The target is mannose-1-phosphate guanylyltransferase from Bacteroidota.

Target sequence: MKPELKYIELKSGFGDTGPAWIGMAEFSKSGRTVYFNGKALKNSNAQGIAGNYYDIESGDEYWVSGIKKNGTDRHWAGGGKVMIDRNVVDLYLSLVDFNMLDKNRFDLVDILPTEKQKFAELENQKLN

Starting nanobody, numbered sequentially along the chain: QVQLQESGGGLVQPGGSLRLSCAASGSFFRLLYVGWYRQPPGKQREWVATIIGGTLTFYADSVKGRFAISRDNAKNTVYLQMNDLKPEDTAVYYCNAETRRSESWGQGTQVTVSS

Co-folded model of the target and the binder:
């Protein structure tokens, strides 16, 4: 499954104000695991409280979604800038209805590659 | 609509190398997910590699470290350098370009790795 540009927001411990990212997410062969920013996020299968994915190491819940054309991926009641990987800015701008980033809404960051192999044992464990 | 044409496939010995090319028409090429898939004999098509923006690259685990994807924006062409080829790499290789609204595929080029 090819990597895709995603909006990713930490929900555990936060409402709509948690850290949020836009960057390339990689996937397991089955597509059930999302690898991003040094984490492996597994689909909650509708069992999450605040998110649709959870970090297999910490249990923290995340919201993972596609990119909205109008750039309103952050909940309107939330706040704070969205961290966008500088390497995907041109791709992001090709997908949205505007042609430059609003620096009041976005912080440019570098998102490190995720070493997927270190999660192999944890990914093979079933929840329950 | 983007039209894609692959070339560079062939027969090669294990441990050998090939370079595949994917020439694209249209300006969507610069703004898209562009990449390679392959279909091994009797198996489902699987993702191989993707390049975004000319510098951001991703690889399937099975080819990481052996394959390198690159692009030449002036030629609207994406390349797949395949090194240390193995019999398991035998497949029809397809170039793919995807936008939010559409997806384009080439017709494929055969790569056969055999002693």
């Amino acid at each position: 499954m090819k990597p895709e540009l995603k909006y990713i927001e930490l929900k555990s411990g936060f409402g709509d104000t948690g850290p949020a990212w836009i960057g390339m997410a990689e996937f397991s062969k089955s597509g059930r695991t999302v690898y991003f920013n040094g984490k492996a996020l597994k689909n909650s299968n509708a069992q999450g409280i605040a998110g649709n994915y959870y970090d297999i190491e910490s249990g923290d819940e995340y919201w993972v979604s596609g990119i909205k054309k109008n750039g309103t991926d952050r909940h309107w009641a939330g706040g704070g800038k969205v961290m966008i990987d500088r390497n995907v800015v041109d791709l992001y701008l090709s997908l949205v209805d505007f042609n430059m980033l609003d620096k009041n809404r976005f912080d440019l960051v570098d998102i490190l590659p995720t070493e997927k192999q270190k999660f192999a044992e944890l990914e093979n464990q079933k929840l329950n | 609509q983007v039209q894609l044409q692959e070339s560079g496939g062939g027969l090669v010995q294990p441990g050998g190398s090939l370079r595949l090319s994917c020439a694209a028409s249209g300006s969507f090429f610069r703004l898209l997910y562009v990449g390679w898939y392959r279909q091994p004999p009797g198996k489902q098509r699987e993702w191989v590699a993707t390049i975004i923006g000319g510098t951001l690259t991703f690889y399937a685990d099975s080819v990481k470290g052996r394959f390198a994807i690159s692009r030449d924006n002036a030629k609207n062409t994406v390349y797949l350098q395949m090194n240390d080829l193995k019999p398991e790499d035998t497949a029809v290789y397809y170039c793919n370009a995807e936008t939010r609204r559409s997806e384009s595929w080439g017709q494929g080029t055969q790569v056969t790795v055999s002693s």

All structures and effects on binding here were computed, and none has been tested experimentally.

## Mutant 1

The first mutant swapped I to L at position 52 and F to N at position 58, and the predicted verdict was detrimental. In the starting design, both CDR2 residues lay against the target's M24, with I52 also reaching L91 and F58 reaching P3 and E26. The mutant could not be placed reliably. A small polar amide seemed a poor match for proline and methionine, though the reshaped side chain at 52 could also have mattered.

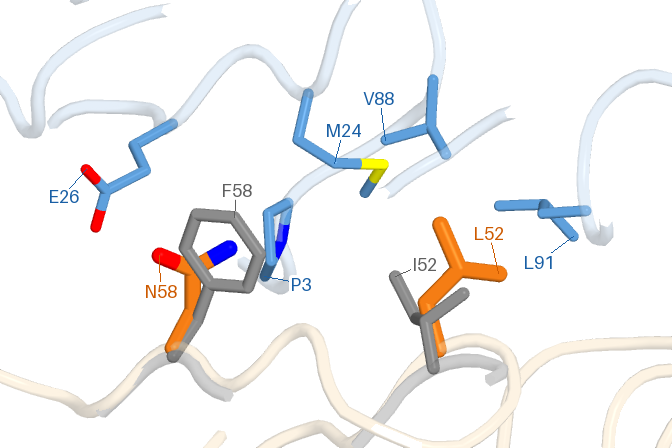
I to L at 52 and F to N at 58, overlaid on the earlier pose near P3, M24, E26 and L91, with old side chains gray, new ones orange and target residues blue. Each close-up shows one of several predicted models, with close polar atoms joined by dashes; the discussion ignores those that don't recur across predictions.

## Mutant 2

Swapping Y to H at position 33 and F to Y at position 58 reduced predicted affinity. Y33, in CDR1, had rested on the target's K2, E4, M24 and L91 and hydrogen-bonded to the L5 backbone. Histidine has a shorter reach, while tyrosine at 58 added a hydroxyl to a largely nonpolar contact. With no dependable pose, I could not separate their effects.

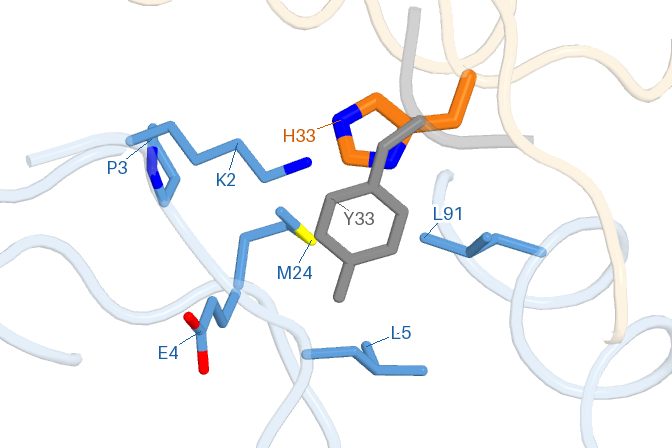
Y to H at 33, with the target's K2, E4, L5, M24 and L91.

## Mutant 3

For F to L at position 58 with R to K at position 100, modelled binding fell below the running best. R100, in CDR3, had leaned on the target's L95 and hydrogen-bonded to its backbone, despite the like charge of K69 nearby. Lysine kept that charge without the guanidinium group, and leucine kept 58 hydrophobic but smaller. Both swaps were conservative, yet the placement became uncertain.

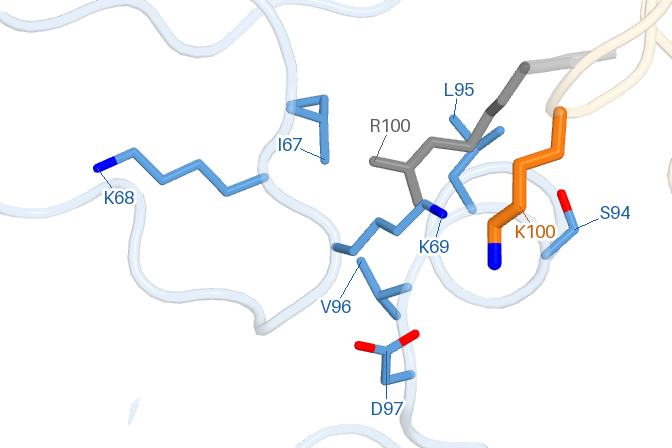
R to K at 100, overlaid on the earlier pose beside the target's K69 and L95.

## Mutant 4

The pairing of L to K at position 31 and E to R at position 98 was predicted to be harmful. L31 had no stable contact, but E98 had formed a salt bridge with the target's K2. No convincing complex emerged. Putting a positive charge opposite that lysine was the likelier cause, although the added lysine at 31 was not cleared.

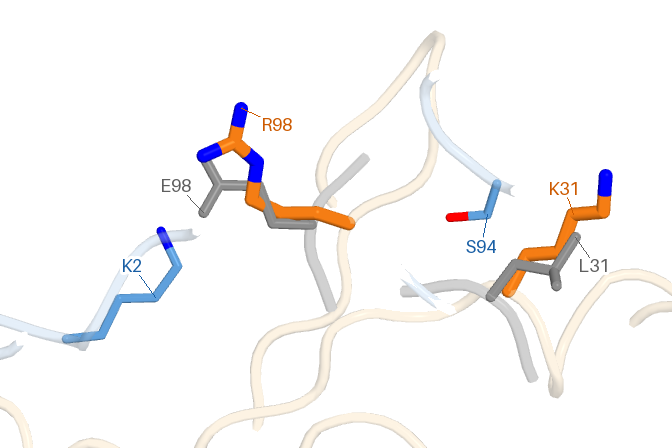
E to R at 98 and L to K at 31, overlaid on the earlier pose with the target's K2 and S94.

## Mutant 5

Changing L to R at position 56 and F to S at position 58 weakened computed binding. L56 had sat against the target's M24 and N87, so both swaps removed hydrophobic cover from M24. That may be why the nanobody found no settled position.

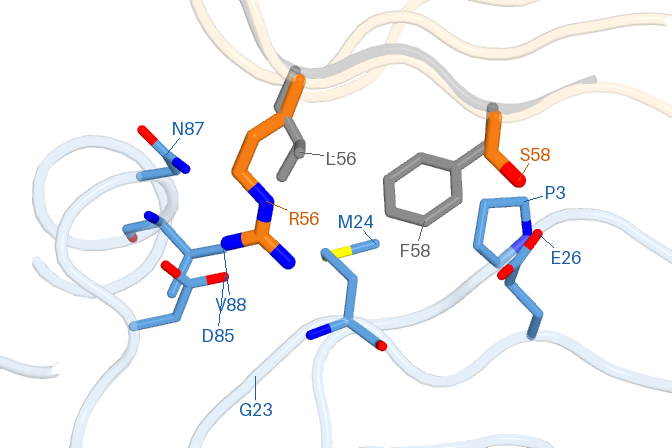
L to R at 56 and F to S at 58, overlaid on the earlier pose near the target's P3, M24, E26 and N87.

## Mutant 6

With I to Y at position 52 and L to I at position 56, the prediction was a loss against the running best, and the pose was unresolved. Tyrosine may have been too bulky for the space I52 occupied against the target's M24 and L91. Isoleucine at 56 also moved a branch closer to the backbone, which could have altered the fit at N87.

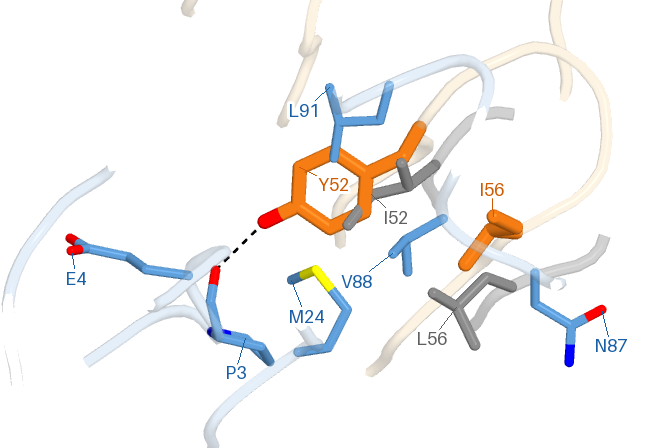
I to Y at 52 and L to I at 56, with the target's M24, N87, V88 and L91.

## Mutant 7

Next came F to L at position 58 and Y to V at position 59, computed to be detrimental. Y59 had only grazed the target's K116, so the swap there put little direct contact at risk. Shrinking adjacent aromatics might have loosened this stretch of CDR2, but there was no trustworthy pose to check.

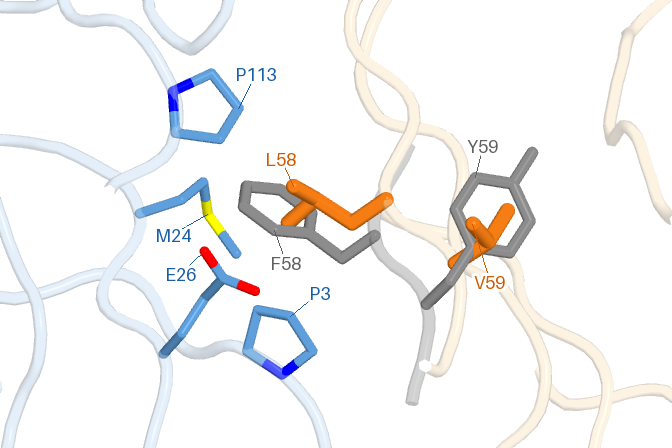
F to L at 58 and Y to V at 59, with the target's P3, M24, E26 and P113.

## Mutant 8

Swapping L to V at position 31 and R to H at position 101 left predicted affinity about the same. Neither position held a steady contact before or after. Elsewhere, Y33 and R100 lost their hydrogen bonds to the target's backbone and L56 slipped off M24, suggesting that these contacts were not critical. The starting design remained the running best.

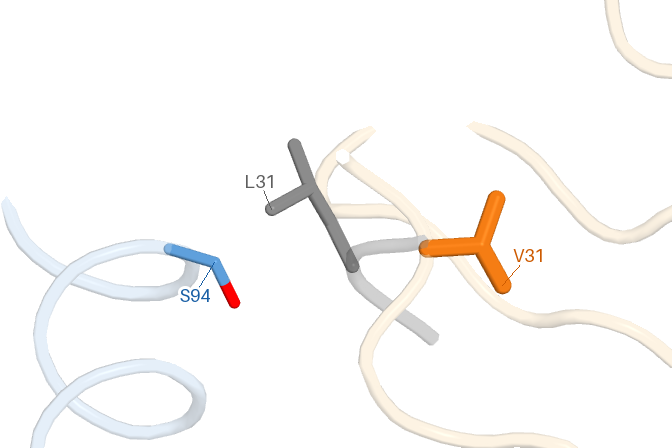
L to V at 31, with the target's S94.

## Mutant 9

For F to I at position 58 and R to E at position 100, modelled binding trailed the running best. Glutamate should have relieved the repulsion from the target's K69, but the complex was too uncertain to show any pairing. Any benefit may have been outweighed by losing arginine's reach to L95, or by isoleucine's different shape against P3 and M24.

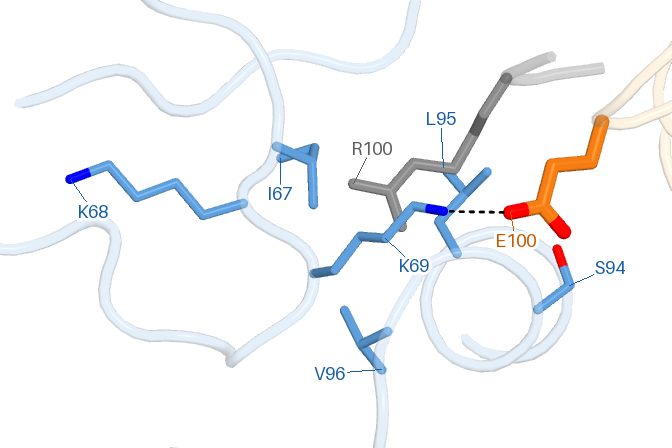
R to E at 100, with the target's K68, K69 and L95.

## Mutant 10

The mutant with I to F at position 52 and R to P at position 100 came out worse in the prediction, without a credible pose. As with tyrosine, a ring at 52 may have crowded the target's M24 and L91. Proline at 100 removed the side chain that had hydrogen-bonded to L95, and could also have bent CDR3.

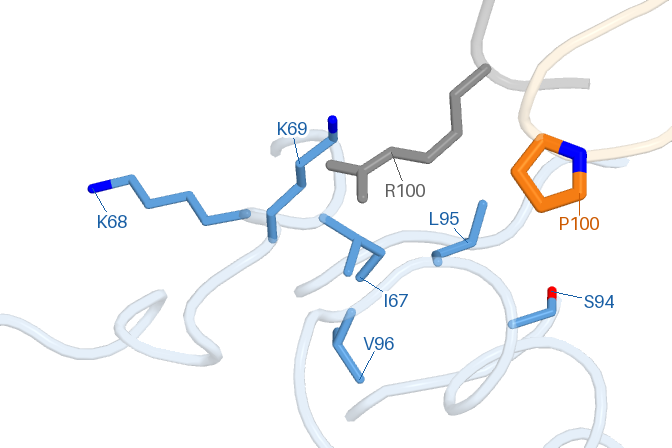
R to P at 100, with the target's K69, S94 and L95.

## Mutant 11

Swapping L to K at position 31 and F to M at position 58 lowered expected affinity. Methionine was a plausible, if more flexible, partner for the target's P3 and M24, and L31 had no lasting contact to lose. The old contacts did not readily explain why the model failed to settle, though both mutants carrying K31 had now lost ground.

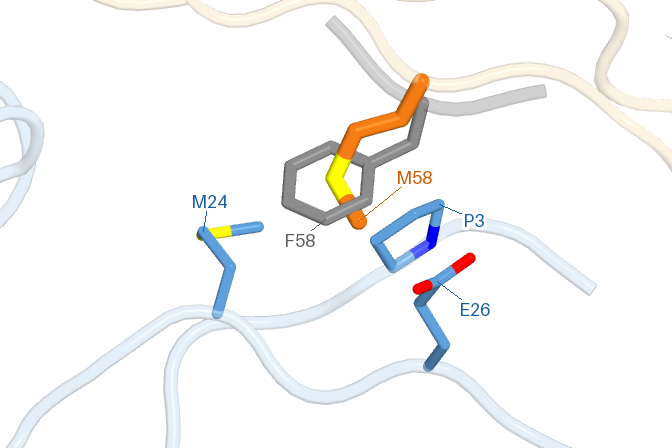
F to M at 58, with the target's P3, M24 and E26.

## Mutant 12

With L to Q at position 56 and F to L at position 58, computed binding was poorer than for the running best. Glutamine could in principle have hydrogen-bonded to the target's N87, but no firm placement supported that. A polar residue at 56 and a smaller one at 58 may together have left M24 poorly covered.

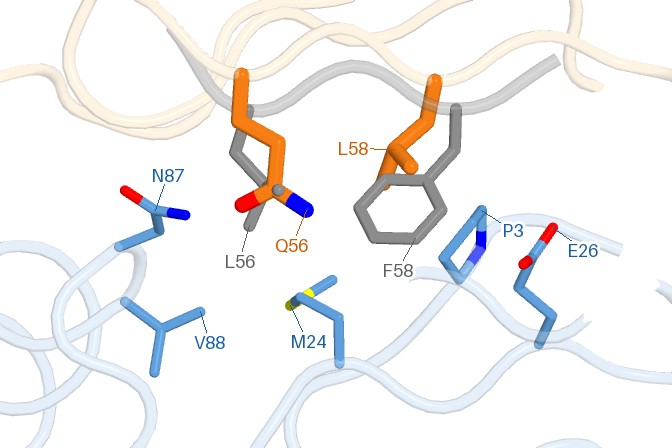
F to L at 58 and L to Q at 56, with the target's P3, M24, E26 and N87.

## Mutant 13

The predicted verdict on F to I at position 58 with R to I at position 100 was unfavorable. Isoleucine at 100 removed the charge near the target's K69 and offered a hydrophobic partner for L95, yet the binding mode was undefined. Because mutant 9 also carried I58, that swap could have accounted for both results.

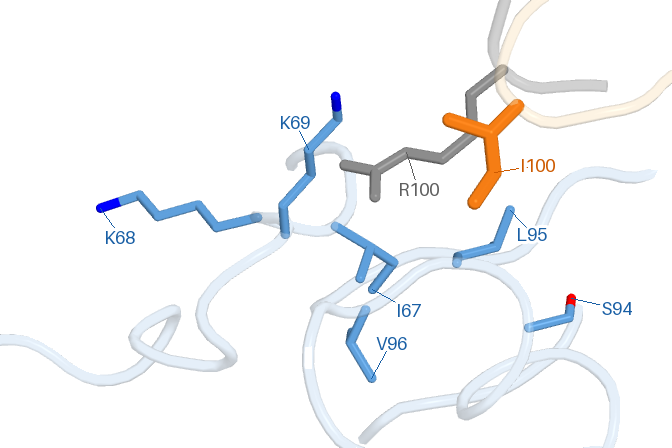
R to I at 100, overlaid on the earlier pose near the target's K69 and L95.

## Mutant 14

Changing I to L at position 52 and R to W at position 101 reduced modelled affinity and left the docking ambiguous. R101 had made no steady contact, whereas I52 had fitted against the target's M24 and L91. Together with mutants 1, 6 and 10, this hinted that isoleucine's shape mattered, although position 52 was never changed alone.

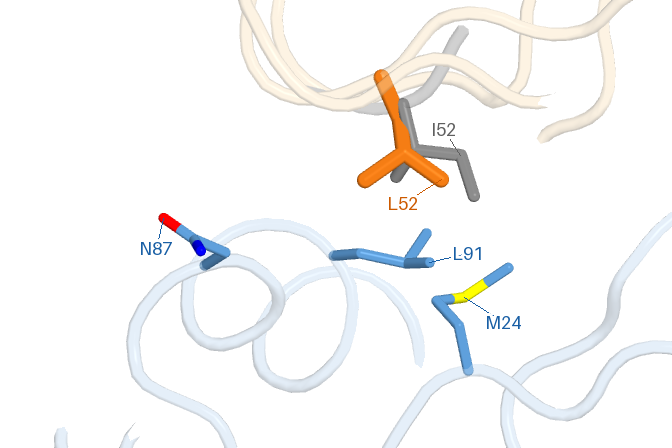
I to L at 52, with the target's M24, N87 and L91.

## Mutant 15

For L to V at position 31 and Y to H at position 33, predicted binding was roughly level with the running best. V31 stayed clear of the target, and H33 kept only L91 of the tyrosine's partners.

The interface rearranged, perhaps in compensation. The binder's L32 met the target's D90, Y37 hydrogen-bonded to K2, and L56 reached P113. Meanwhile I52 left L91, and R100 moved away from K69 and lost its bond to L95. Histidine at 33 was therefore tolerable here, but neither swap was carried forward.

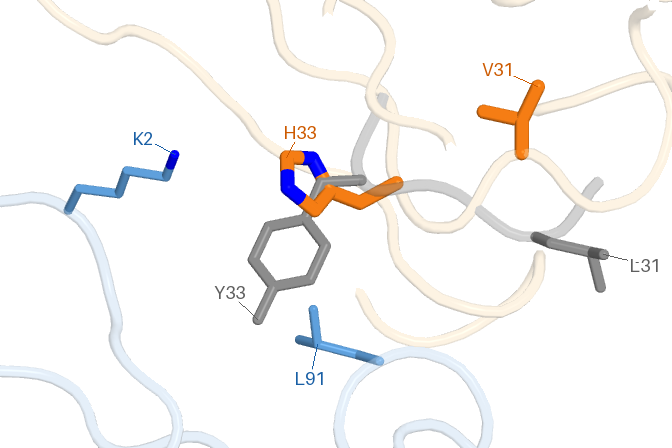
Y to H at 33 and L to V at 31, with the old binder overlaid on the new pose near the target's K2 and L91.

## Mutant 16

The combination of G to L at position 53 and F to L at position 58 was predicted to be strongly beneficial. Glycine had offered no steady contact, whereas L53 lay against the target's helical L91. L58 kept P3 and M24 and gave up E26. I52 gained the target's V88, while R100 stopped packing against L95.

L58 had appeared in three losing mutants, so the added hydrophobic contact at 53 was my preferred explanation, though that swap was never isolated. Both swaps went into the new running best.

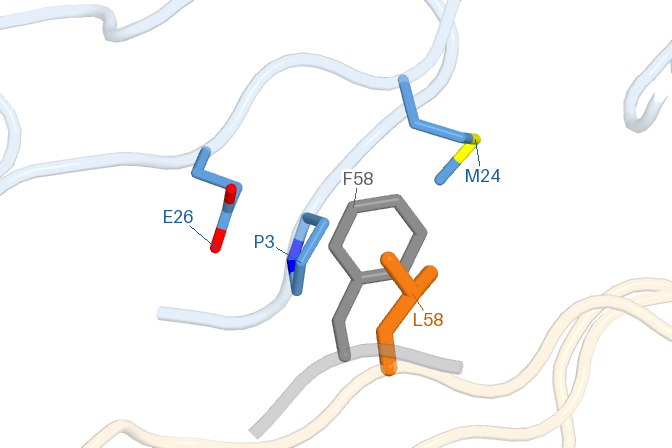
F to L at 58, with the target's P3, M24 and E26.

## Mutant 17

On that background, swapping T to G at position 55 and L to Y at position 56 enhanced predicted affinity. Position 55 had no stable contact either way. In the running best, L56 touched only the target's N87, whereas Y56 spanned N87 and M24. Elsewhere, Y33 let go of M24, and L32 of the target's L95.

The broad ring probably covered this patch better, and glycine may have eased the CDR2 turn, but their shares could not be separated. Both were kept.

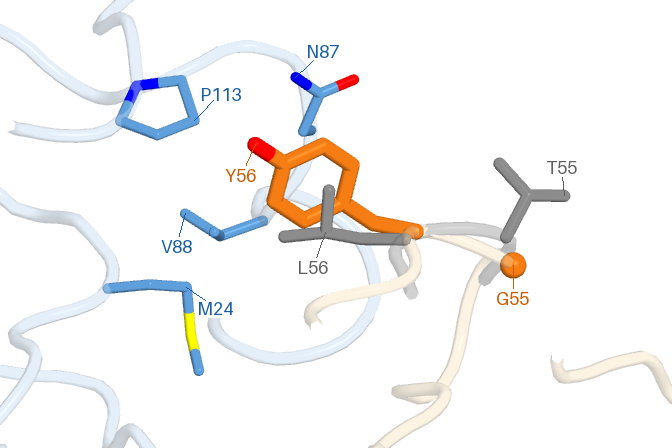
L to Y at 56 and T to G at 55, with the target's M24, N87, V88 and P113.

## What the target wants

Mutant 17 was the overall best. It carried L53, G55, Y56 and L58, had a confidently modelled interface, and was predicted to bind far better than the start.

Final sequence: QVQLQESGGGLVQPGGSLRLSCAASGSFFRLLYVGWYRQPPGKQREWVATIILGGYTLYADSVKGRFAISRDNAKNTVYLQMNDLKPEDTAVYYCNAETRRSESWGQGTQVTVSS

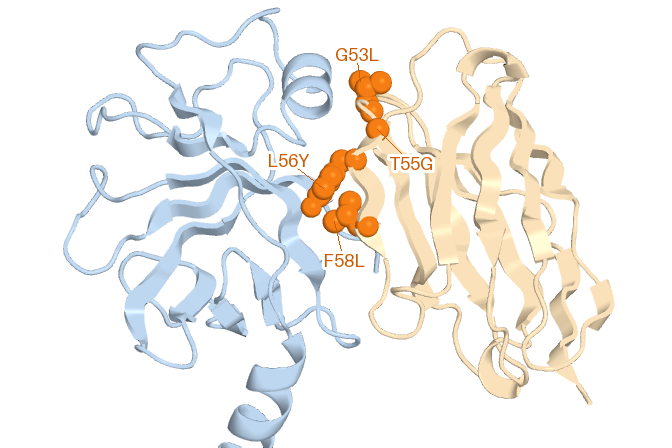
The final complex, with the target pale blue, the binder pale orange and side chains that differ from the start as orange spheres.

The predictions favored hydrophobic cover over the target's P3, M24, V88 and L91, supplied mainly by CDR2. That meant isoleucine at 52 against M24, V88 and L91, leucine at 53 against D90 and L91, and tyrosine at 56 across M24 and N87, with glycine beside it at 55. Position 58 suited a nonpolar side chain on P3 and M24, with leucine succeeding only alongside L53. From CDR1, L32 added to the cover on L91.

At the target's N-terminus, the favored design kept framework W47 on M1, K2 and P3, and Y33 on K2, E4 and L91 with a hydrogen bond to the L5 backbone. The binder's acidic E98 and D61 formed salt bridges with the target's K2 and K116, respectively. R100 remained near K69 despite the like charge, and no mutant replacing it did better.

The predictions argued against replacing I52, placing polar or charged side chains such as asparagine, serine, glutamine or arginine at 56 or 58, and putting a positive charge at 98 or 31. Each of these warnings came from paired swaps, so they remain inferences about the individual positions.